Changing a minibinder against a Sphingobacteriales adhesin head protein

The target is a putative auto-transporter adhesin head GIN domain-containing protein from Sphingobacteriales, and the sequence used here may be a single domain of it. The binding site is made up mainly of beta strands and neighboring loops, which face a helical minibinder of 89 residues.

Target sequence: MRTTLFIAIISLFFFSCTKDRLVADGNIITEVRNPGTFTGVHSSGANPIKITYGNEFKVEIRGSGNLIPRYKTNIHNGTLNLGYEFVSVRKDDIEVFVTMPAINNASMSGSGKLDINGNFPAQNLFRLTISGSSNTNVNDAFNADEVNVNISGSGDANLEKILSNRGDVKISGSGDVRLSVQNTLKARISGSGKIYYTGNAAVDSEISGSGTVVKF

Starting binder sequence: DELEELLDDGKIDEEEAEERLDIVFERYPDKEAMEKLKEKLLERLRDAKEDGEKITREDVQELAGFYFFNNGGDFKSFEVLIRIVLAAQ

The predicted pose of the binder on its target:
């Protein structure tokens, strides 16, 4: 009687833990999703995200077949929201590939790398928000009237390939921003983060801490 | 401001964590969604304690980030949420 109860308790704990805890099975597949239209991308996870310019909307999820059904790709207020819902994942191998014709915002509240590729058409605004340690790279050139960057944490933003008229950069922490700006740069740093800029902008900076704003 | 007061240093227990999470979540209109998120965070804390595991920042981001932001969450509140959970372990 005592031994039977002990076995039942162990079985219940083990069964419960495996439902919401996943380990990548290593069987790599690719799933295509068509969630709709969007002009922004958000992720709160550690998964690499690659955005590429194209005249269509497409989302591809690559990774272990047991993880893909649990990885969500929902549109909320015109932004593609990426991540798991209430699942703990070990050996996570999901990579996300996004095709979109215009991009006005990206937001990263996790640690995943964000790469933005392709020569997007000119944008009125490109907004980047980093709350964490995510590194963001823009790898191909495009024009924006304004680039707006807000970093809370240690993540870096490499945006030199965006040729902009106005920059508005706020860093709270130790993250670095690189950008190209021709007319004006508003820069606010609290902490040790650095802003590196090219171009001929007039700079309005306020720095609290050991951060710097440097033309290069 | 008021959210920053929730980040007092030191360890807290589950009851204190629940109280601080309630303050964070009262800012959002979908109370049923926020109660569900709170329950999942507290469940994760209990499971980690029973298993002798530590919860990392990345664990909280993976567990809660999609749901929180899909329900209108903001970045400042999410940082506070993470730090409350980390303090409760």

Every effect described here rests on how a structure prediction model rates the interface, so structures and outcomes alike are computed, not measured. Each mutant is made from the best design so far and compared with it.

The first change, G65->H in binder helix 4, is predicted to weaken binding greatly. The glycine only grazes target S44, and with histidine in its place the binder cannot be positioned with confidence. The helix probably lies too close to the target here to admit a bulky ring.

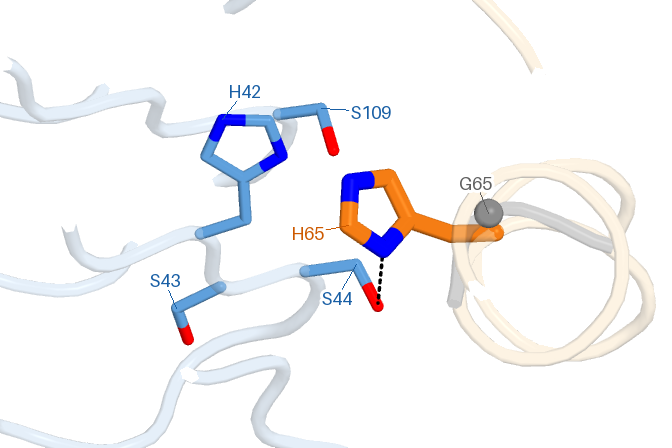
G65->H is shown near target H42, S44 and S109, with the old side chain in gray, the new one in orange and target residues in blue. These views use one predicted model apiece and draw its polar contacts as dashes; some don't hold up in repeat predictions, and the text doesn't count them.

With F69->V, a turn further along helix 4, predicted affinity falls. Phenylalanine rests against target H42 and S109, whereas valine touches H42 and N81. The shorter side chain seems unable to replace the broad ring that spans H42 and S109.

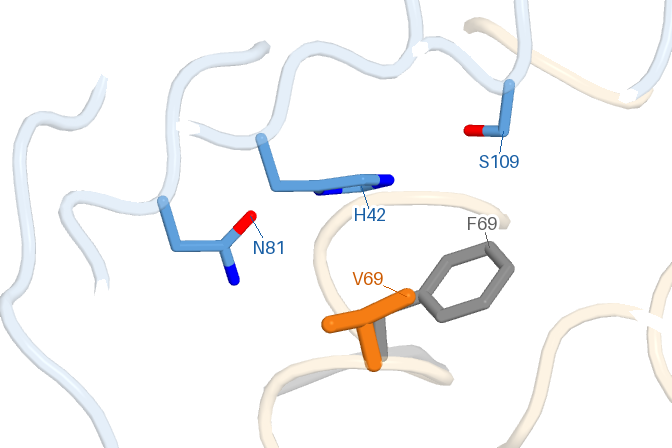
F69->V is shown with target H42, N81 and S109.

At the same position, F69->S is predicted to weaken binding. Serine hydrogen bonds to target H42 and N81 but gives up S109, and several contacts shift elsewhere. Since valine and serine both lose S109, the reach of the ring is likely worth more than the new polar bonds.

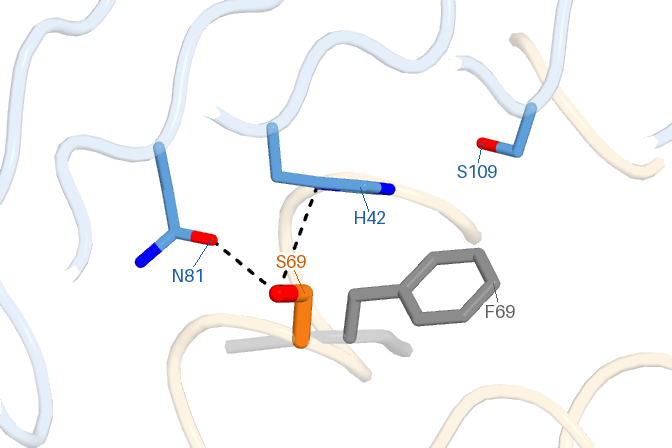
F69->S is shown beside target H42, N81 and S109.

Next door in helix 4, N70->K lowers predicted affinity. Lysine keeps the backbone hydrogen bond to target H76 and adds a salt bridge to target E85, while binder E62 and F66 lose hydrogen bonds to target V89 and N81, respectively. A salt bridge must compete with water, and this one may gain too little to pay for fitting in a long side chain.

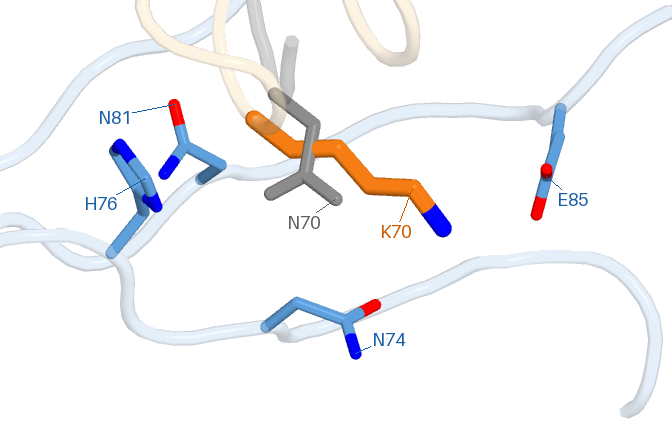
N70->K is shown with target N74, H76, N81 and E85.

In helix 5, F75->Y is predicted to weaken binding. Phenylalanine lies across target S107, S109, T129 and S131. Tyrosine adds a hydrogen bond to S107 and touches target H42, but leaves S131. Making room for the hydroxyl may move the ring into a poorer position.

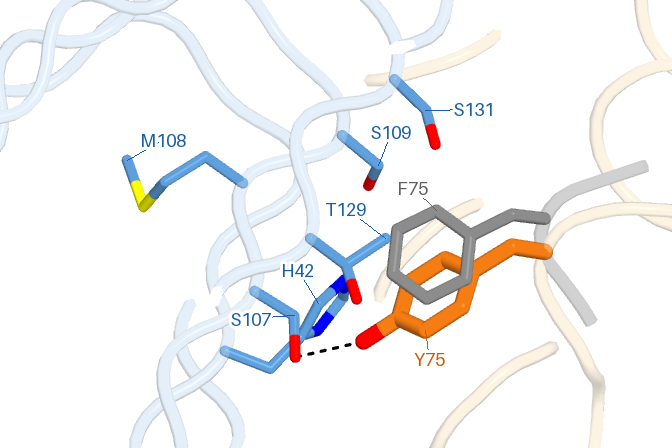
F75->Y is shown among target H42, S107, S109, T129 and S131.

Predicted affinity falls with N70->H. The backbone bond to target H76 survives and the ring meets target N74, while the backbone of binder F66 loses its bond to target N81. As with lysine, an added contact brings no benefit, which suggests that larger side chains fit poorly here.

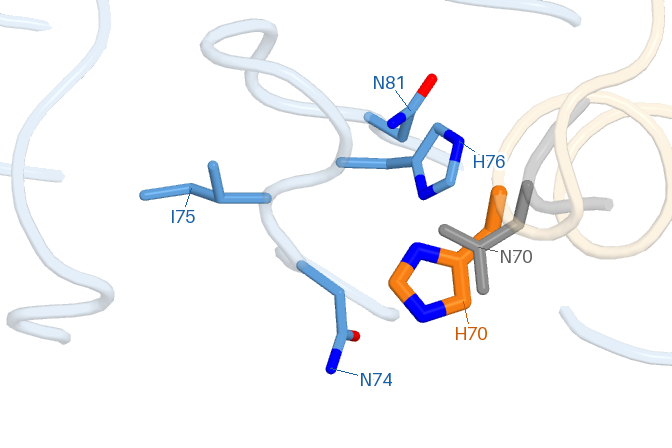
N70->H is shown near target N74, H76 and N81.

The helix 4 change F66->Q causes a steep fall in predicted affinity. Phenylalanine covers a patch formed by target K72, N74, N81, L82, G83 and E85, and the glutamine mutant has no reliably modelled placement. Even polar residues offer backbone and side-chain carbons for a ring to lie on, and a flexible amide is presumably a poor substitute on that surface.

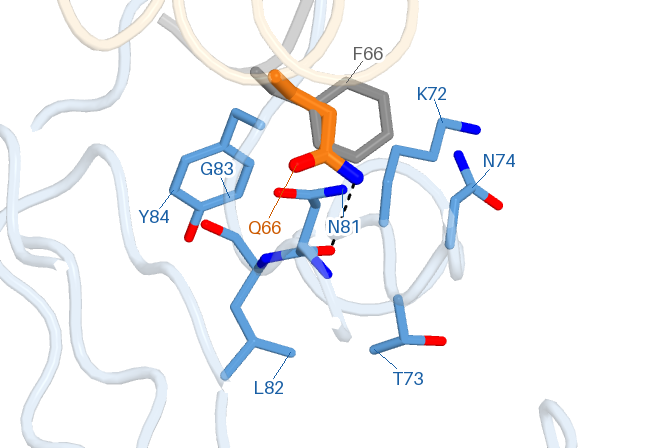
F66->Q is shown against target K72, N74, N81, L82 and G83.

In helix 3, K36->M leaves predicted affinity about level. Both side chains touch target F86, probably because the carbon stem of lysine serves as well as methionine. The starting sequence remains the best design so far.

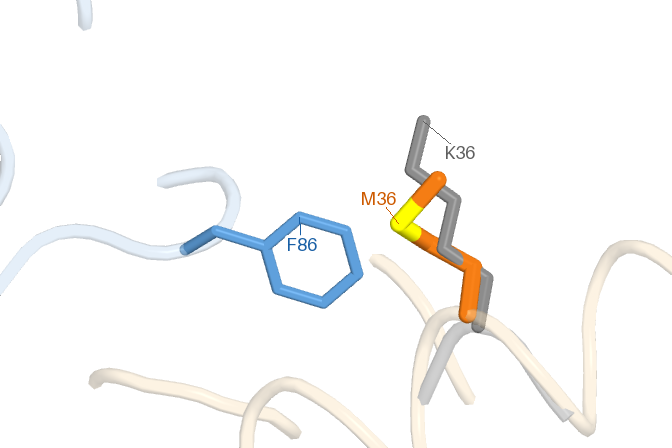
K36->M is shown next to target F86.

Back in helix 4, Q61->E is predicted to strengthen binding. Glutamine hydrogen bonds to the backbone of target S109 and touches G110, while glutamate, similar in shape but negatively charged, sits against both without that bond. The bond from binder F66 to target N81 also disappears, so it is apparently dispensable. These contacts do not explain the gain. Q61->E is carried forward.

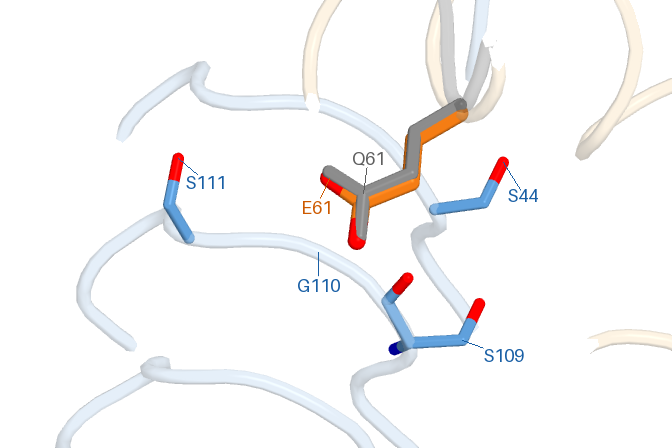
Q61->E is shown with target S44, S109, G110 and S111.

The next mutant pairs R44->F in helix 3 with E62->M in helix 4, and predicted affinity rises. Arginine only brushes target S88, whereas phenylalanine settles against S88 and R21. Glutamate touches target Y84 and V89 and bonds to the V89 backbone, but lies near the negative charge of target D92. Methionine sheds both the bond and the repulsion, and fits against Y84, S88 and V89. Better nonpolar packing and relief of charge repulsion are plausible causes, though neither change can be credited alone. Both join E61 in the best design so far.

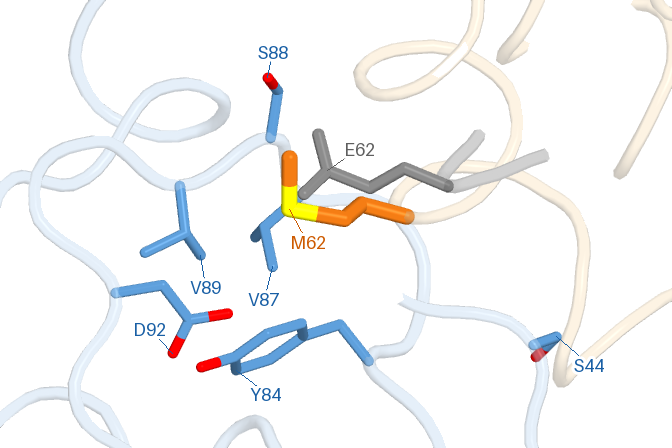
E62->M is shown among target Y84, S88, V89 and D92.

D59->T, in helix 4, is predicted to weaken binding. Aspartate hydrogen bonds to target S88 and forms a salt bridge with target R90, while threonine scarcely reaches S88. Losing those carboxylate interactions is a likely cause, although the backbone bond between binder L63 and target V87 goes too.

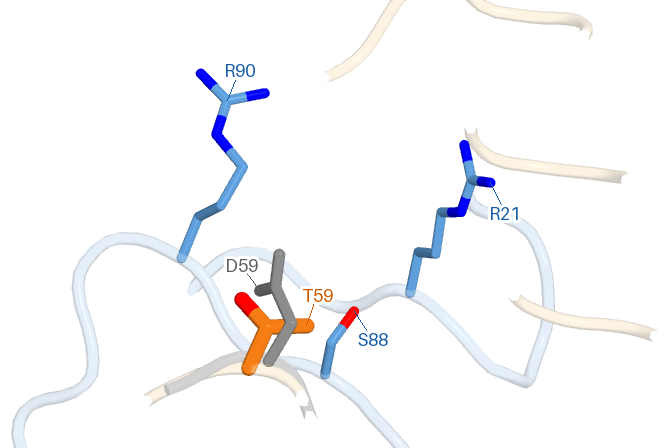
D59->T is shown near target R21, S88 and R90.

Predicted affinity hardly moves with F75->P. In the best design so far, the ring contacts target H42, S107, S109, T129 and S131, of which proline retains only T129. The contacts do not account for this tolerance, but a ring appears not to be essential here. F75 is kept.

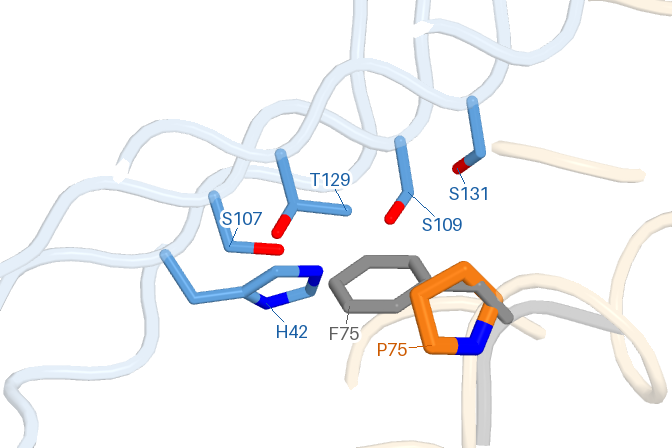
F75->P is shown with target H42, S107, S109, T129 and S131.

Together, F44->W and N70->S lower predicted affinity. Tryptophan only skims target K19, R21 and S88, where phenylalanine lies against the latter two. Serine preserves the backbone bond to target H76, and elsewhere binder L63 loses its backbone bond to target V87. The larger ring may fit less well, but the effects of the two changes cannot be separated.

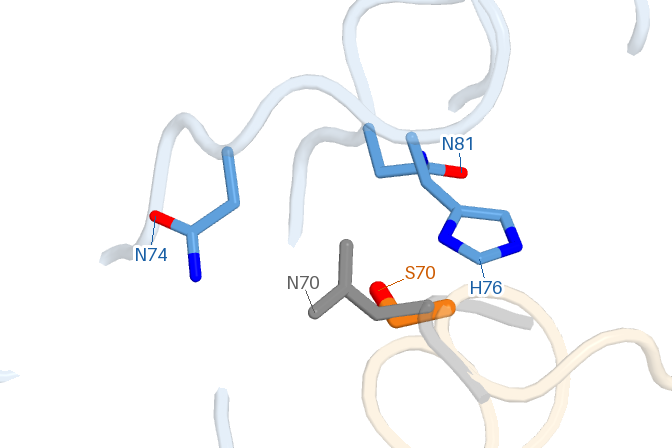
N70->S is shown beside target N74, H76 and N81.

D51->L, in helix 3, has little effect on predicted binding. Aspartate makes marginal contact with target C17, and leucine leans on target R21 instead. The position seems to accept either a charged or a nonpolar side chain, and the change is not retained.

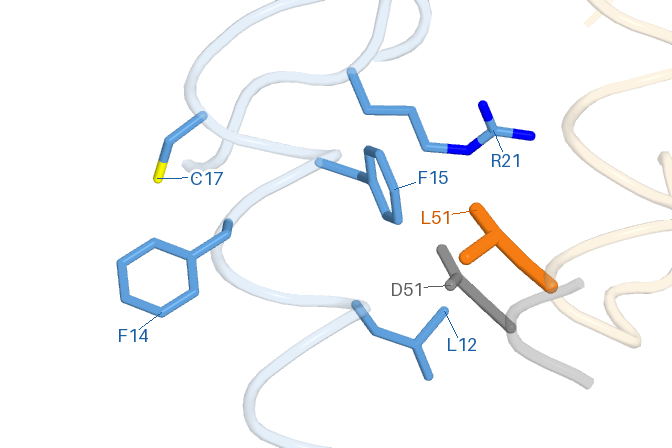
D51->L is shown with target F14, F15, C17 and R21.

With M62->S, predicted affinity falls. Serine makes a hydrogen bond to the backbone of target V87 but gives up the packing against Y84, S88 and V89. This single change suggests that the partly hydrophobic patch is better served by a long nonpolar side chain than by a small polar one.

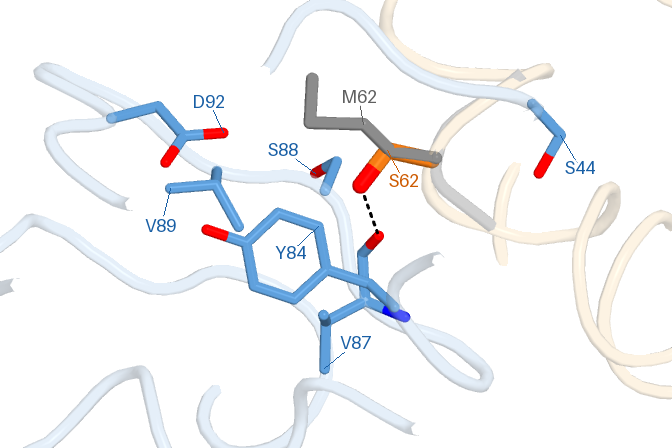
M62->S is shown among target Y84, V87, S88 and V89.

N70->T leaves predicted binding essentially unchanged. Threonine exchanges the backbone bond to target H76 for contact with target N81. Set beside lysine and histidine, this is consistent with a preference for compact residues. N70 stays.

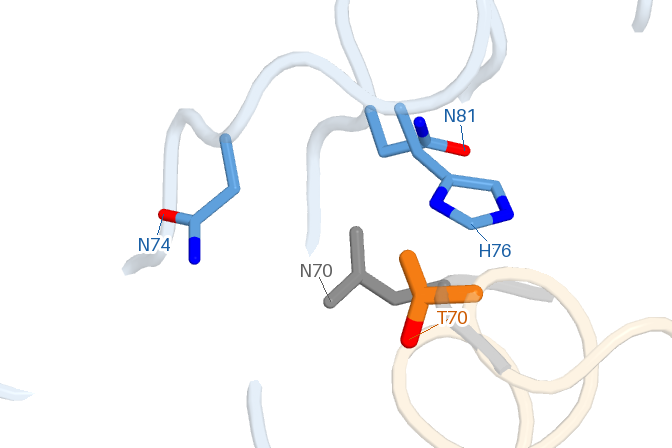
N70->T is shown near target N74, H76 and N81.

In helix 4, L63->Y is predicted to strengthen binding. Both residues lie against target F86 and V87, and tyrosine keeps the backbone-to-backbone bond with F86 while losing the one with V87. Elsewhere, binder L37 meets target F86, binder D51 forms a salt bridge with target R21, and the backbone of binder E61 bonds to target S44, while binder F44 and D59 lose packing contacts. The gain may come from a resettling of the interface around the aromatic ring. The change is kept.

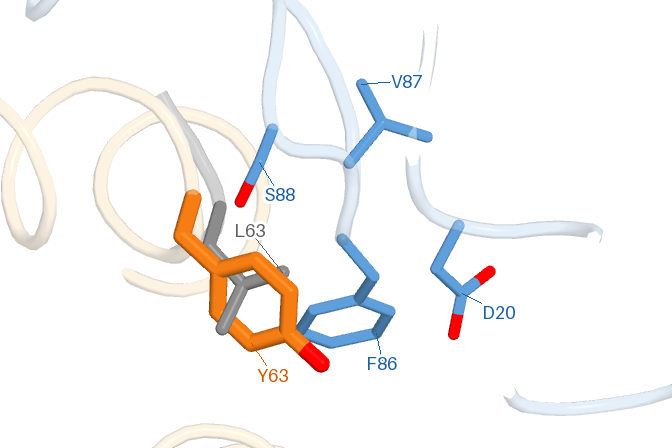
L63->Y is shown with target D20, F86, V87 and S88.

The best design overall carries R44->F, Q61->E, E62->M and L63->Y. Its interface is modelled with confidence, and it is predicted to bind far more strongly than the starting design.

Final binder sequence: DELEELLDDGKIDEEEAEERLDIVFERYPDKEAMEKLKEKLLEFLRDAKEDGEKITREDVEMYAGFYFFNNGGDFKSFEVLIRIVLAAQ

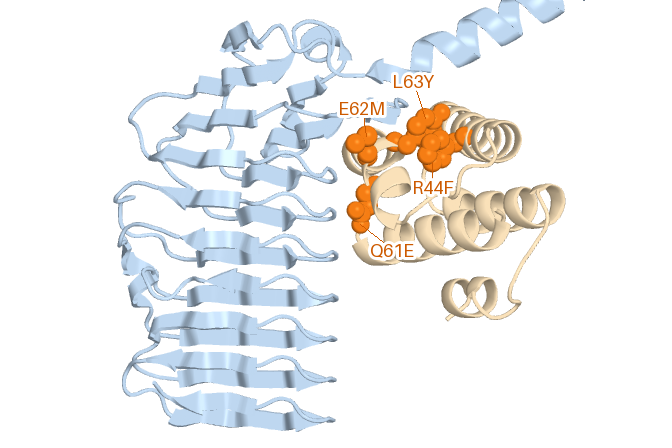
The whole final complex is shown with the target in pale blue, the binder in pale orange and the side chains that differ from the start as orange spheres.

For this target, the predictions favor an interface carried by binder helix 4, with large nonpolar and aromatic side chains around a glycine at 65. They favor phenylalanine at 66 over the target strands bearing N74 and N81, phenylalanine at 69 across target H42 and S109, and methionine at 62 against target Y84 and V89. Tyrosine is preferred to leucine at 63, where it joins binder K36, L37, K40 and Y67 around target F86. Among the binder's polar positions, glutamate is favored at 61, aspartate at 59, and a compact asparagine or threonine at 70. Positions 36 and 51 appear more forgiving, and the separate value of F44 is unresolved.

The predictions argue most strongly against adding bulk at binder position 65 or trading the ring at 66 for a polar chain. They also disfavor small residues at 62 and 69, larger ones at 70, and tyrosine at 75, although proline is tolerated there. On this surface, a new hydrogen bond or salt bridge is not by itself a reason to expect tighter binding, especially when it costs existing packing.